The target is the mycobacterial lipoprotein LpqH: MRFRPSALAVAAAAVVSGCGLTGSTPTEPSAQSGEVTVDGTTVETQSVECTRQEWTLLIDASAKPGRAEVFLELGGAQPIVRTVNIQNINDLNGVAGGDNGKAEATNDGSIYTISGTVVGSDPGNPGQSRTMPFEIKAPC

The starting design is a 68-residue minibinder: HHHHHHSESLIKFIIKRLRFLGNIISNILRISHDDDDDDDDDDDDDDRRFAIKIANIFLKVILRQLKQ

Co-folded model of the target and the binder:
Amino acid sequence: MRFRPSALAVAAAAVVSGCGLTGSTPTEPSAQSGEVTVDGTTVETQSVECTRQEWTLLIDASAKPGRAEVFLELGGAQPIVRTVNIQNINDLNGVAGGDNGKAEATNDGSIYTISGTVVGSDPGNPGQSRTMPFEIKAPC
Amino acid sequence: HHHHHHSESLIKFIIKRLRFLGNIISNILRISHDDDDDDDDDDDDDDRRFAIKIANIFLKVILRQLKQ
């Protein structure tokens, strides 16, 4: 529990009517729900769960239906994407990891953006794998 | 209140990593499909190597956490 006086944010002005004047500001208690884009089609995820342990971060973004799972390593200058697992997002499946696919991650302080390519197939072209662009925006 | 059980927390993280691993391996197999090896062969070496490489990524992290 932190009640650090938000004085750092609004400084002495917060003492005054400044805080009262913002009382009508719409409040979002957390970042927006995430998004997953695969092969040009974007779906909104219903929940994003981020599990951090030391230098690793697991992101589990669930849509109904479908899911995107990302394994990141932290601790360097930028996050490193180890795996991306896209399951049944708009009937598309795709995987990146090891030598297949490519992924990069950035973090603006509240949202991880993971993007690149996954290798997968879709129901319209079974039996053929292809590389598809993807992007995951996960509020953590 | 005494409520911290560090071994339980570690176990939960390991289980979640194993779940991610299981999910991604299943998906790899789904994507590569489907050749039901009727005549059998090792056409699937690339898919097997991919799955093993993914498994090694997760296992290396899990083992490192257990050593620390």

The site lies across the target's strands and adjoining loops. The binder's first helix runs from target T51 and Q53, past L58 and E69, to N85 and V95, while its second covers target F71, T83 and the loop around D99. All structures and binding outcomes here come from computation, not experiment.

## Two asparagines

What does R19N+I24N do in the first helix? It underperforms the starting design in silico. Binder N19 loses the salt bridge to target D60, N24 keeps target T83 and N85 but leaves V95, and the pose shifts. Either the lost charge or the lost nonpolar packing could be responsible.

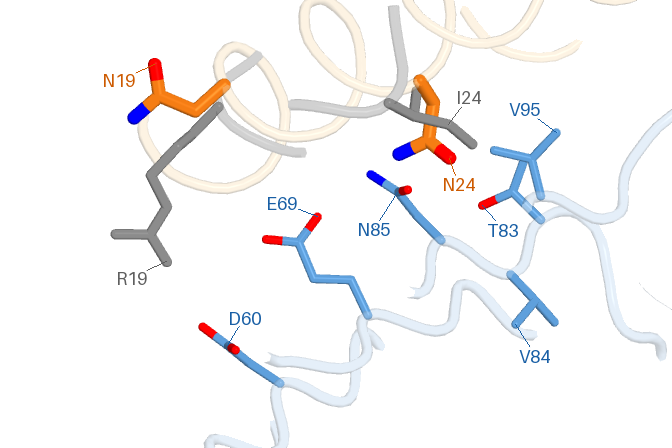
I24N and R19N near target D60, T83, N85 and V95, with old side chains gray, new ones orange and target residues blue. In every panel, a dashed line is a polar contact in that particular model; the text counts only contacts that most of the models share.

## Along the first helix

How does F13W+I28L fare? This design underperforms in silico. Binder W13 hydrogen-bonds to target Q53 but leaves T51, while L28 still meets target V95. The pose moves, and losing polar links to target T56 and D60 may outweigh the new bond.

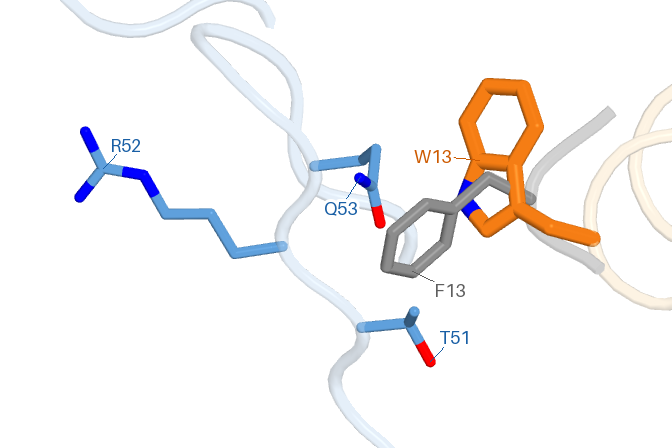
F13W beside target T51, R52 and Q53.

## Longer side chains

Is there room for N23R+I31Y? The pair underperforms the incumbent, still the starting design, in silico. Binder R23 forms a salt bridge with target E69 but approaches the like-charged R67, and the backbone hydrogen bond to target N85 goes. Y31 trades target N93 and G94 for V119 and S121, perhaps a poorer seat.

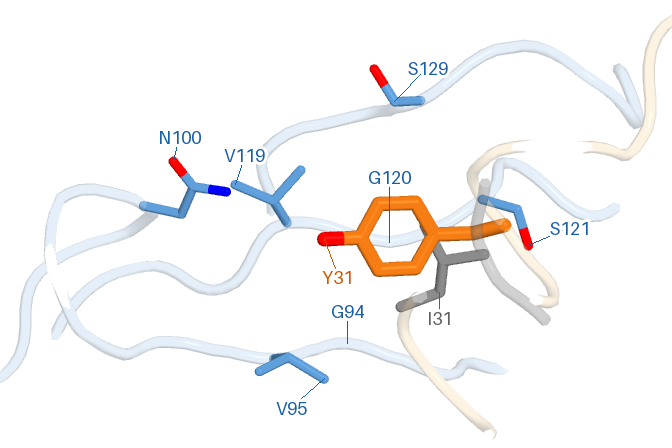
I31Y among target G94, V119, G120 and S121.

## Replacing two isoleucines

What about I24L+I31P? In silico, it underperforms. Binder L24 keeps the same partners, whereas P31 loses its hold on target N93, G94 and G120. Proline also lacks the backbone NH a helix needs, making it the likelier culprit.

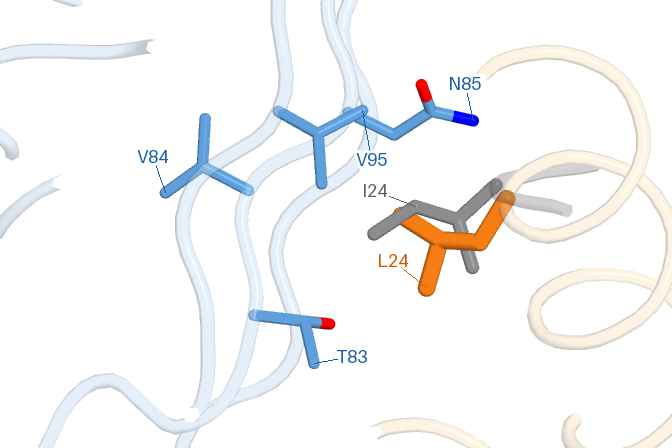
I24L against target T83, N85 and V95, with the old binder laid onto the new pose.

## Positions 24 and 31 again

And I24P+I31F? It underperforms badly in silico, with no reliable placement on the target. Proline may distort the helix where binder I24 sat on target T83, N85 and V95, and phenylalanine may crowd target G94 and G120.

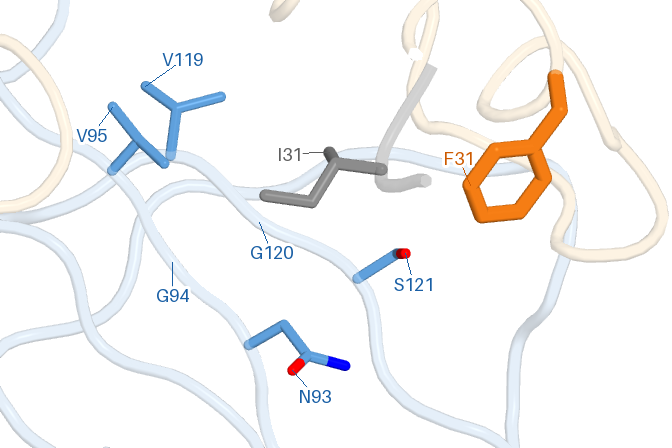
I31F near target N93, G94 and G120, with the variant laid onto the earlier pose.

## Across both helices

Can the site take F20W+I28L+F50E? The design underperforms by a wide margin in silico, and its pose is uncertain. Tryptophan may be too large for binder F20's place on target L58 and E69, while E50 puts a charge where a ring covered target V95. Neither explanation is tested alone.

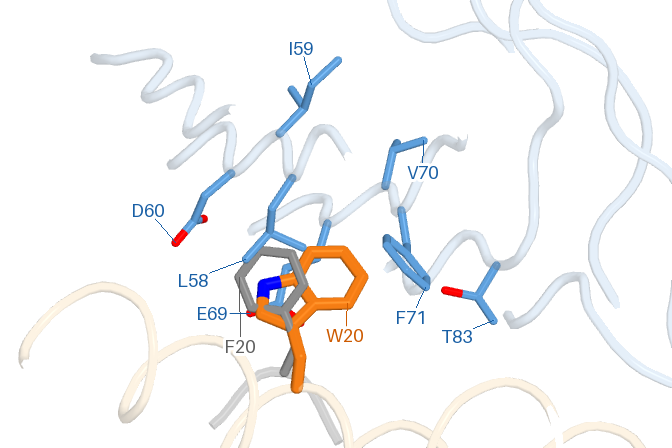
F20W near target L58, D60 and E69, with F71 and T83 also drawn.

## Smaller nonpolar residues

What follows from I28A+F58L? The result underperforms in silico. Binder A28 only grazes target V95, and L58 retains target F71 and T83 with a smaller side chain. Thinner packing may explain it, along with contacts lost at target I59 and D60.

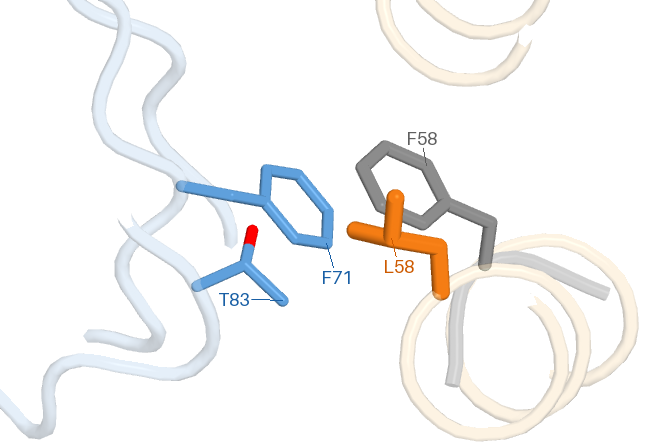
F58L beside target F71 and T83.

## Aromatics in the second helix

Where does D47F+F58Y land? It outperforms in silico and becomes the incumbent. Binder Y58 preserves the packing on target F71 and T83, and adds a hydrogen bond to T83. That is a plausible gain, though F47, without a stable target contact, might contribute indirectly.

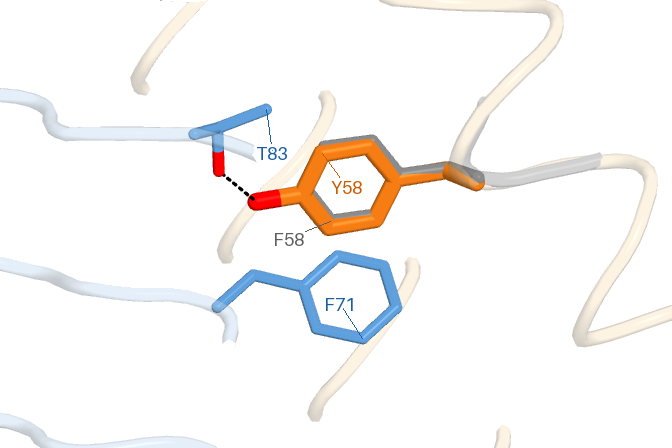
F58Y with target F71 and T83.

## Neighbors in the second helix

What happens with K53R+I54N? It heavily underperforms the new incumbent in silico, leaving no dependable pose. Arginine could in principle keep binder K53's salt bridge to target D99. Suspicion therefore falls on asparagine, which replaces the nonpolar I54 against target T83 and G97.

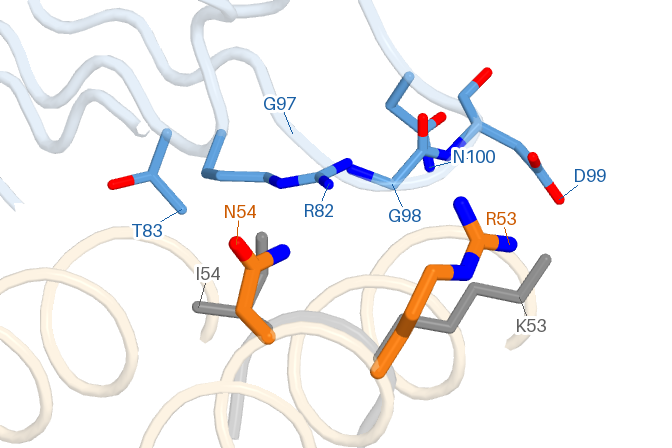
I54N and K53R near target T83, G97 and D99, with the variant laid onto the earlier pose.

## Toward the ends

How does S9K+F13M+V61E compare? This design outperforms in silico, and all three mutations carry forward. Binder K9 has no lasting target contact, M13 keeps target Q53 but releases T51, and E61 packs on target F71 as valine did. These contacts do not explain the gain.

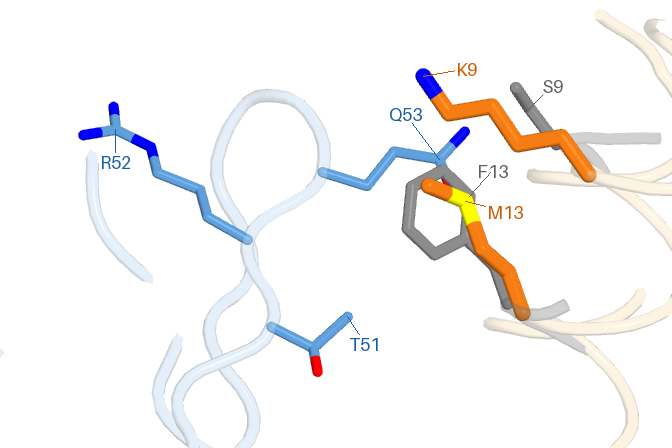
F13M and S9K, shown with target T51, R52 and Q53.

## Three polar substitutions

What comes of R19H+I31S+D35Q? In silico it greatly underperforms the incumbent. Binder H19 loses the salt bridge to target D60, S31 leaves target N93, G94 and G120, and Q35 drops the backbone hydrogen bonds to target Q128 and S129. The pose shifts, plausibly because several supports go together.

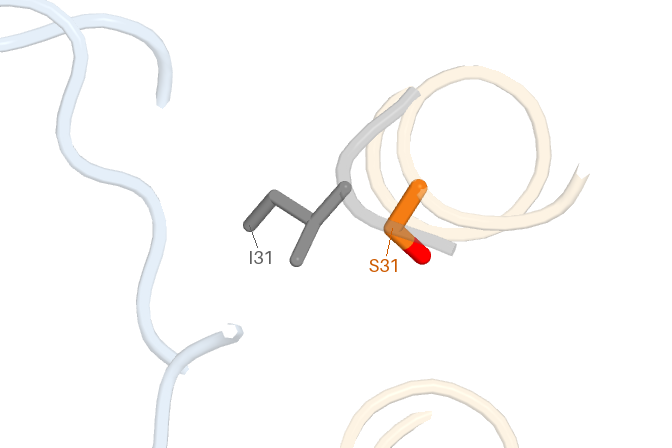
I31S, with the old binder laid onto the new pose and no target residue close enough to draw.

## An amide and an isoleucine

Does the interface tolerate N27A+I57M? The design severely underperforms in silico and has no trustworthy pose. Alanine cannot make binder N27's hydrogen bonds to target N85 and the I86 backbone. That seems the likelier cause, although methionine may also disturb position 57's fit on target F71, R82 and T83.

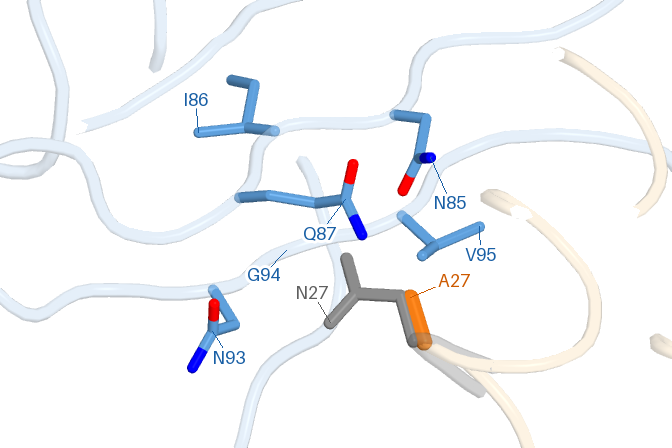
N27A near target N85, I86, Q87 and V95, with the variant laid onto the earlier pose.

## Glutamine at position 20

What is the effect of F20Q+D46M? It roughly ties the incumbent in silico and is not kept. Binder Q20 still packs on target L58 and E69 and hydrogen-bonds to the I59 backbone, perhaps compensating for the ring. M46 just brushes target N100.

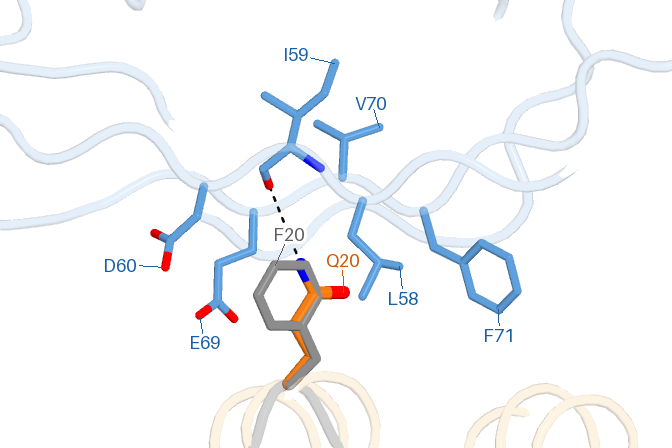
F20Q among target L58, I59, D60 and E69.

## Around target V95

How about R17Q+I28E+F50Y? This combination underperforms sharply in silico, with no credible placement. Binder R17 had hydrogen-bonded to target T56, while I28 and F50 covered target V95. A carboxylate against that valine looks costly, but the other mutations may share the blame.

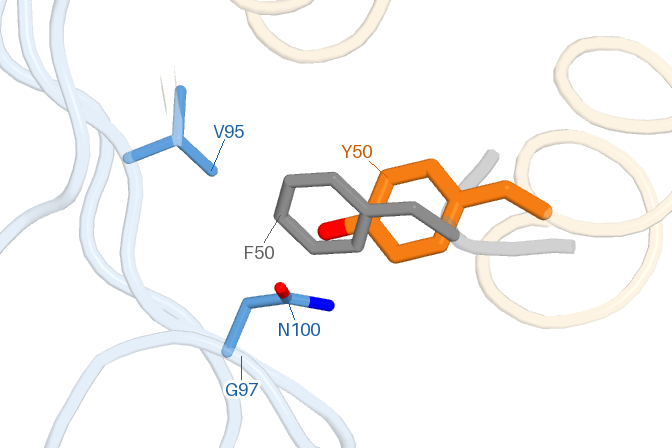
F50Y near target V95, G97 and N100, with the variant laid onto the earlier pose.

## Two methionines

What does D46M+F50M bring? It outperforms in silico and takes over as incumbent. Binder M46 now packs on target N100, M50 keeps target V95 and N100, and F47 reaches target V119 and S129. Flexible nonpolar chains may settle better against this loop. D46M brought no net gain alongside F20Q, so its own share is unclear.

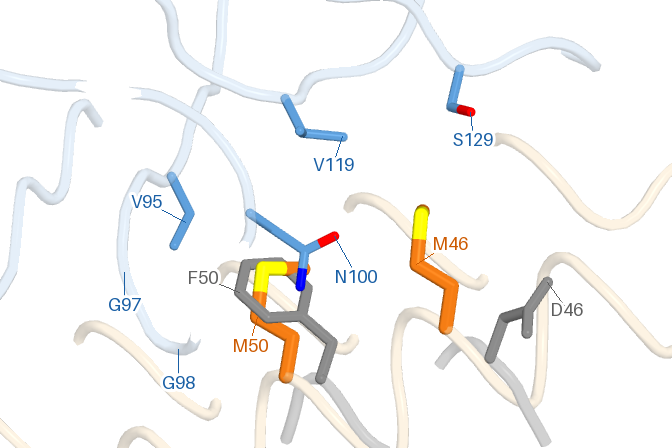
F50M and D46M near target V95, N100, V119 and S129.

## Away from the contacts

Does D38A+D40N+A55I matter? The design performs about as well as the incumbent in silico and is set aside. Binder loop positions 38 and 40 and helix position 55 make no persistent target contact before or after. A new hydrogen bond from binder Q65 to target Q53 brings no evident benefit.

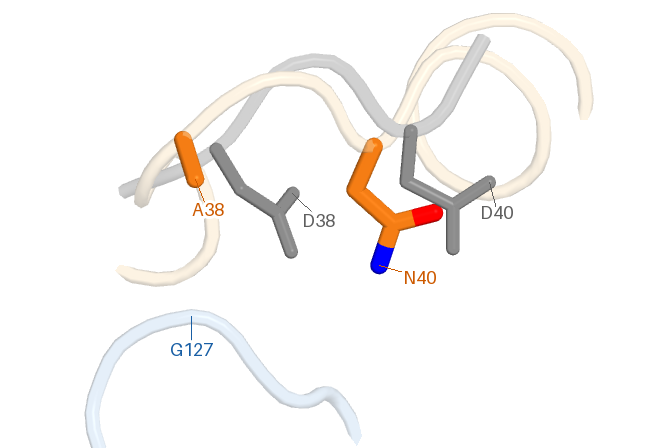
D40N and D38A, shown with target G127.

## Arginine, alanine and glutamate

What should we expect of M13R+F20A+Q68E? It stays about level in silico, so the incumbent remains. Binder R13 packs on target T51 and hydrogen-bonds to Q53, A20 retains only target L58, and E68 loses the hydrogen bond to target E54. Gains may offset losses, but the ring at position 20 again appears dispensable.

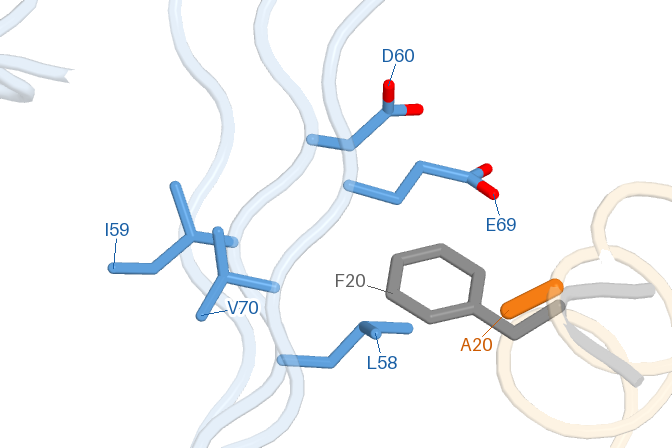
F20A beside target L58, I59, D60 and E69.

## Changing charges

How does D35M+K53E do? It roughly matches the incumbent in silico and is not adopted. Binder M35 replaces hydrogen bonds with broader packing on target S121 and G127 through S129. E53 faces the like-charged target D99 but hydrogen-bonds to N100, so the original salt bridge seems replaceable.

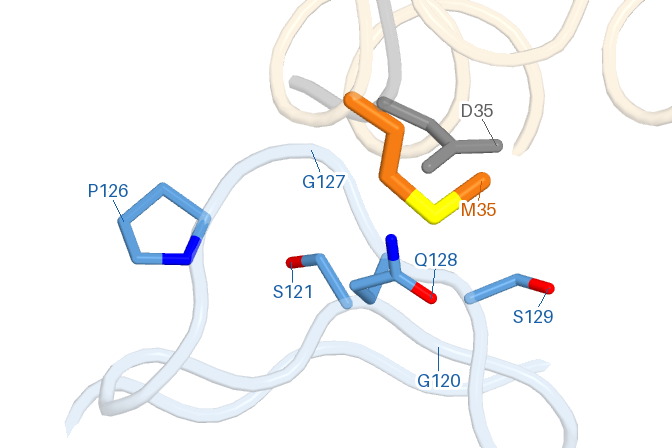
D35M against target S121, G127, Q128 and S129.

## Beside the target's loop

And D35Y+F47M? In silico there is little difference, and the incumbent stays. Binder Y35 hydrogen-bonds to the target G120 backbone and packs on S121, Q128 and S129, while M47 scarcely reaches target V119. The two changes may balance.

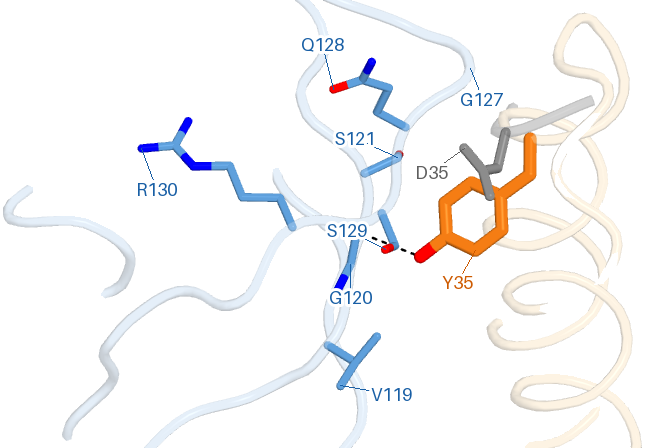
D35Y among target G120, S121, Q128 and S129.

## What the target wants

The best design carries S9K+F13M+D46M+D47F+F50M+F58Y+V61E. It far outperforms the start in silico, with a confidently predicted interface.

Its sequence is: HHHHHHSEKLIKMIIKRLRFLGNIISNILRISHDDDDDDDDDDDDMFRRMAIKIANIYLKEILRQLKQ

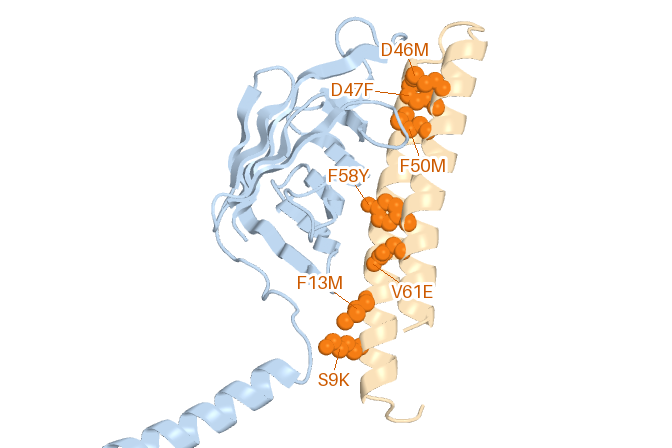
The whole final complex, with the target pale blue, the binder pale orange and side chains that differ from the start as orange spheres.

Because mutations always come in groups, each positional preference is an inference. In the first helix, the predictions favor isoleucines at binder positions 24, 28 and 31, covering target T83, V95 and the nearby glycines, with N27 hydrogen-bonding to target N85 and I86. Binder K16, R17 and N23 supply further polar links to target E49, T56 and E69.

In the second helix, they favor methionines at binder positions 46 and 50 beside target N100, isoleucines at 54 and 57, and a tyrosine at 58 that both packs on target F71 and hydrogen-bonds to T83. Binder positions 13, 35 and 53 allow more variety, and position 20 accepts glutamine or alanine in the combinations tried.

The predictions disfavor proline in the first helix, polar or charged replacements for the interface isoleucines, loss of binder N27's amide, and added bulk at binder positions 20 and 31.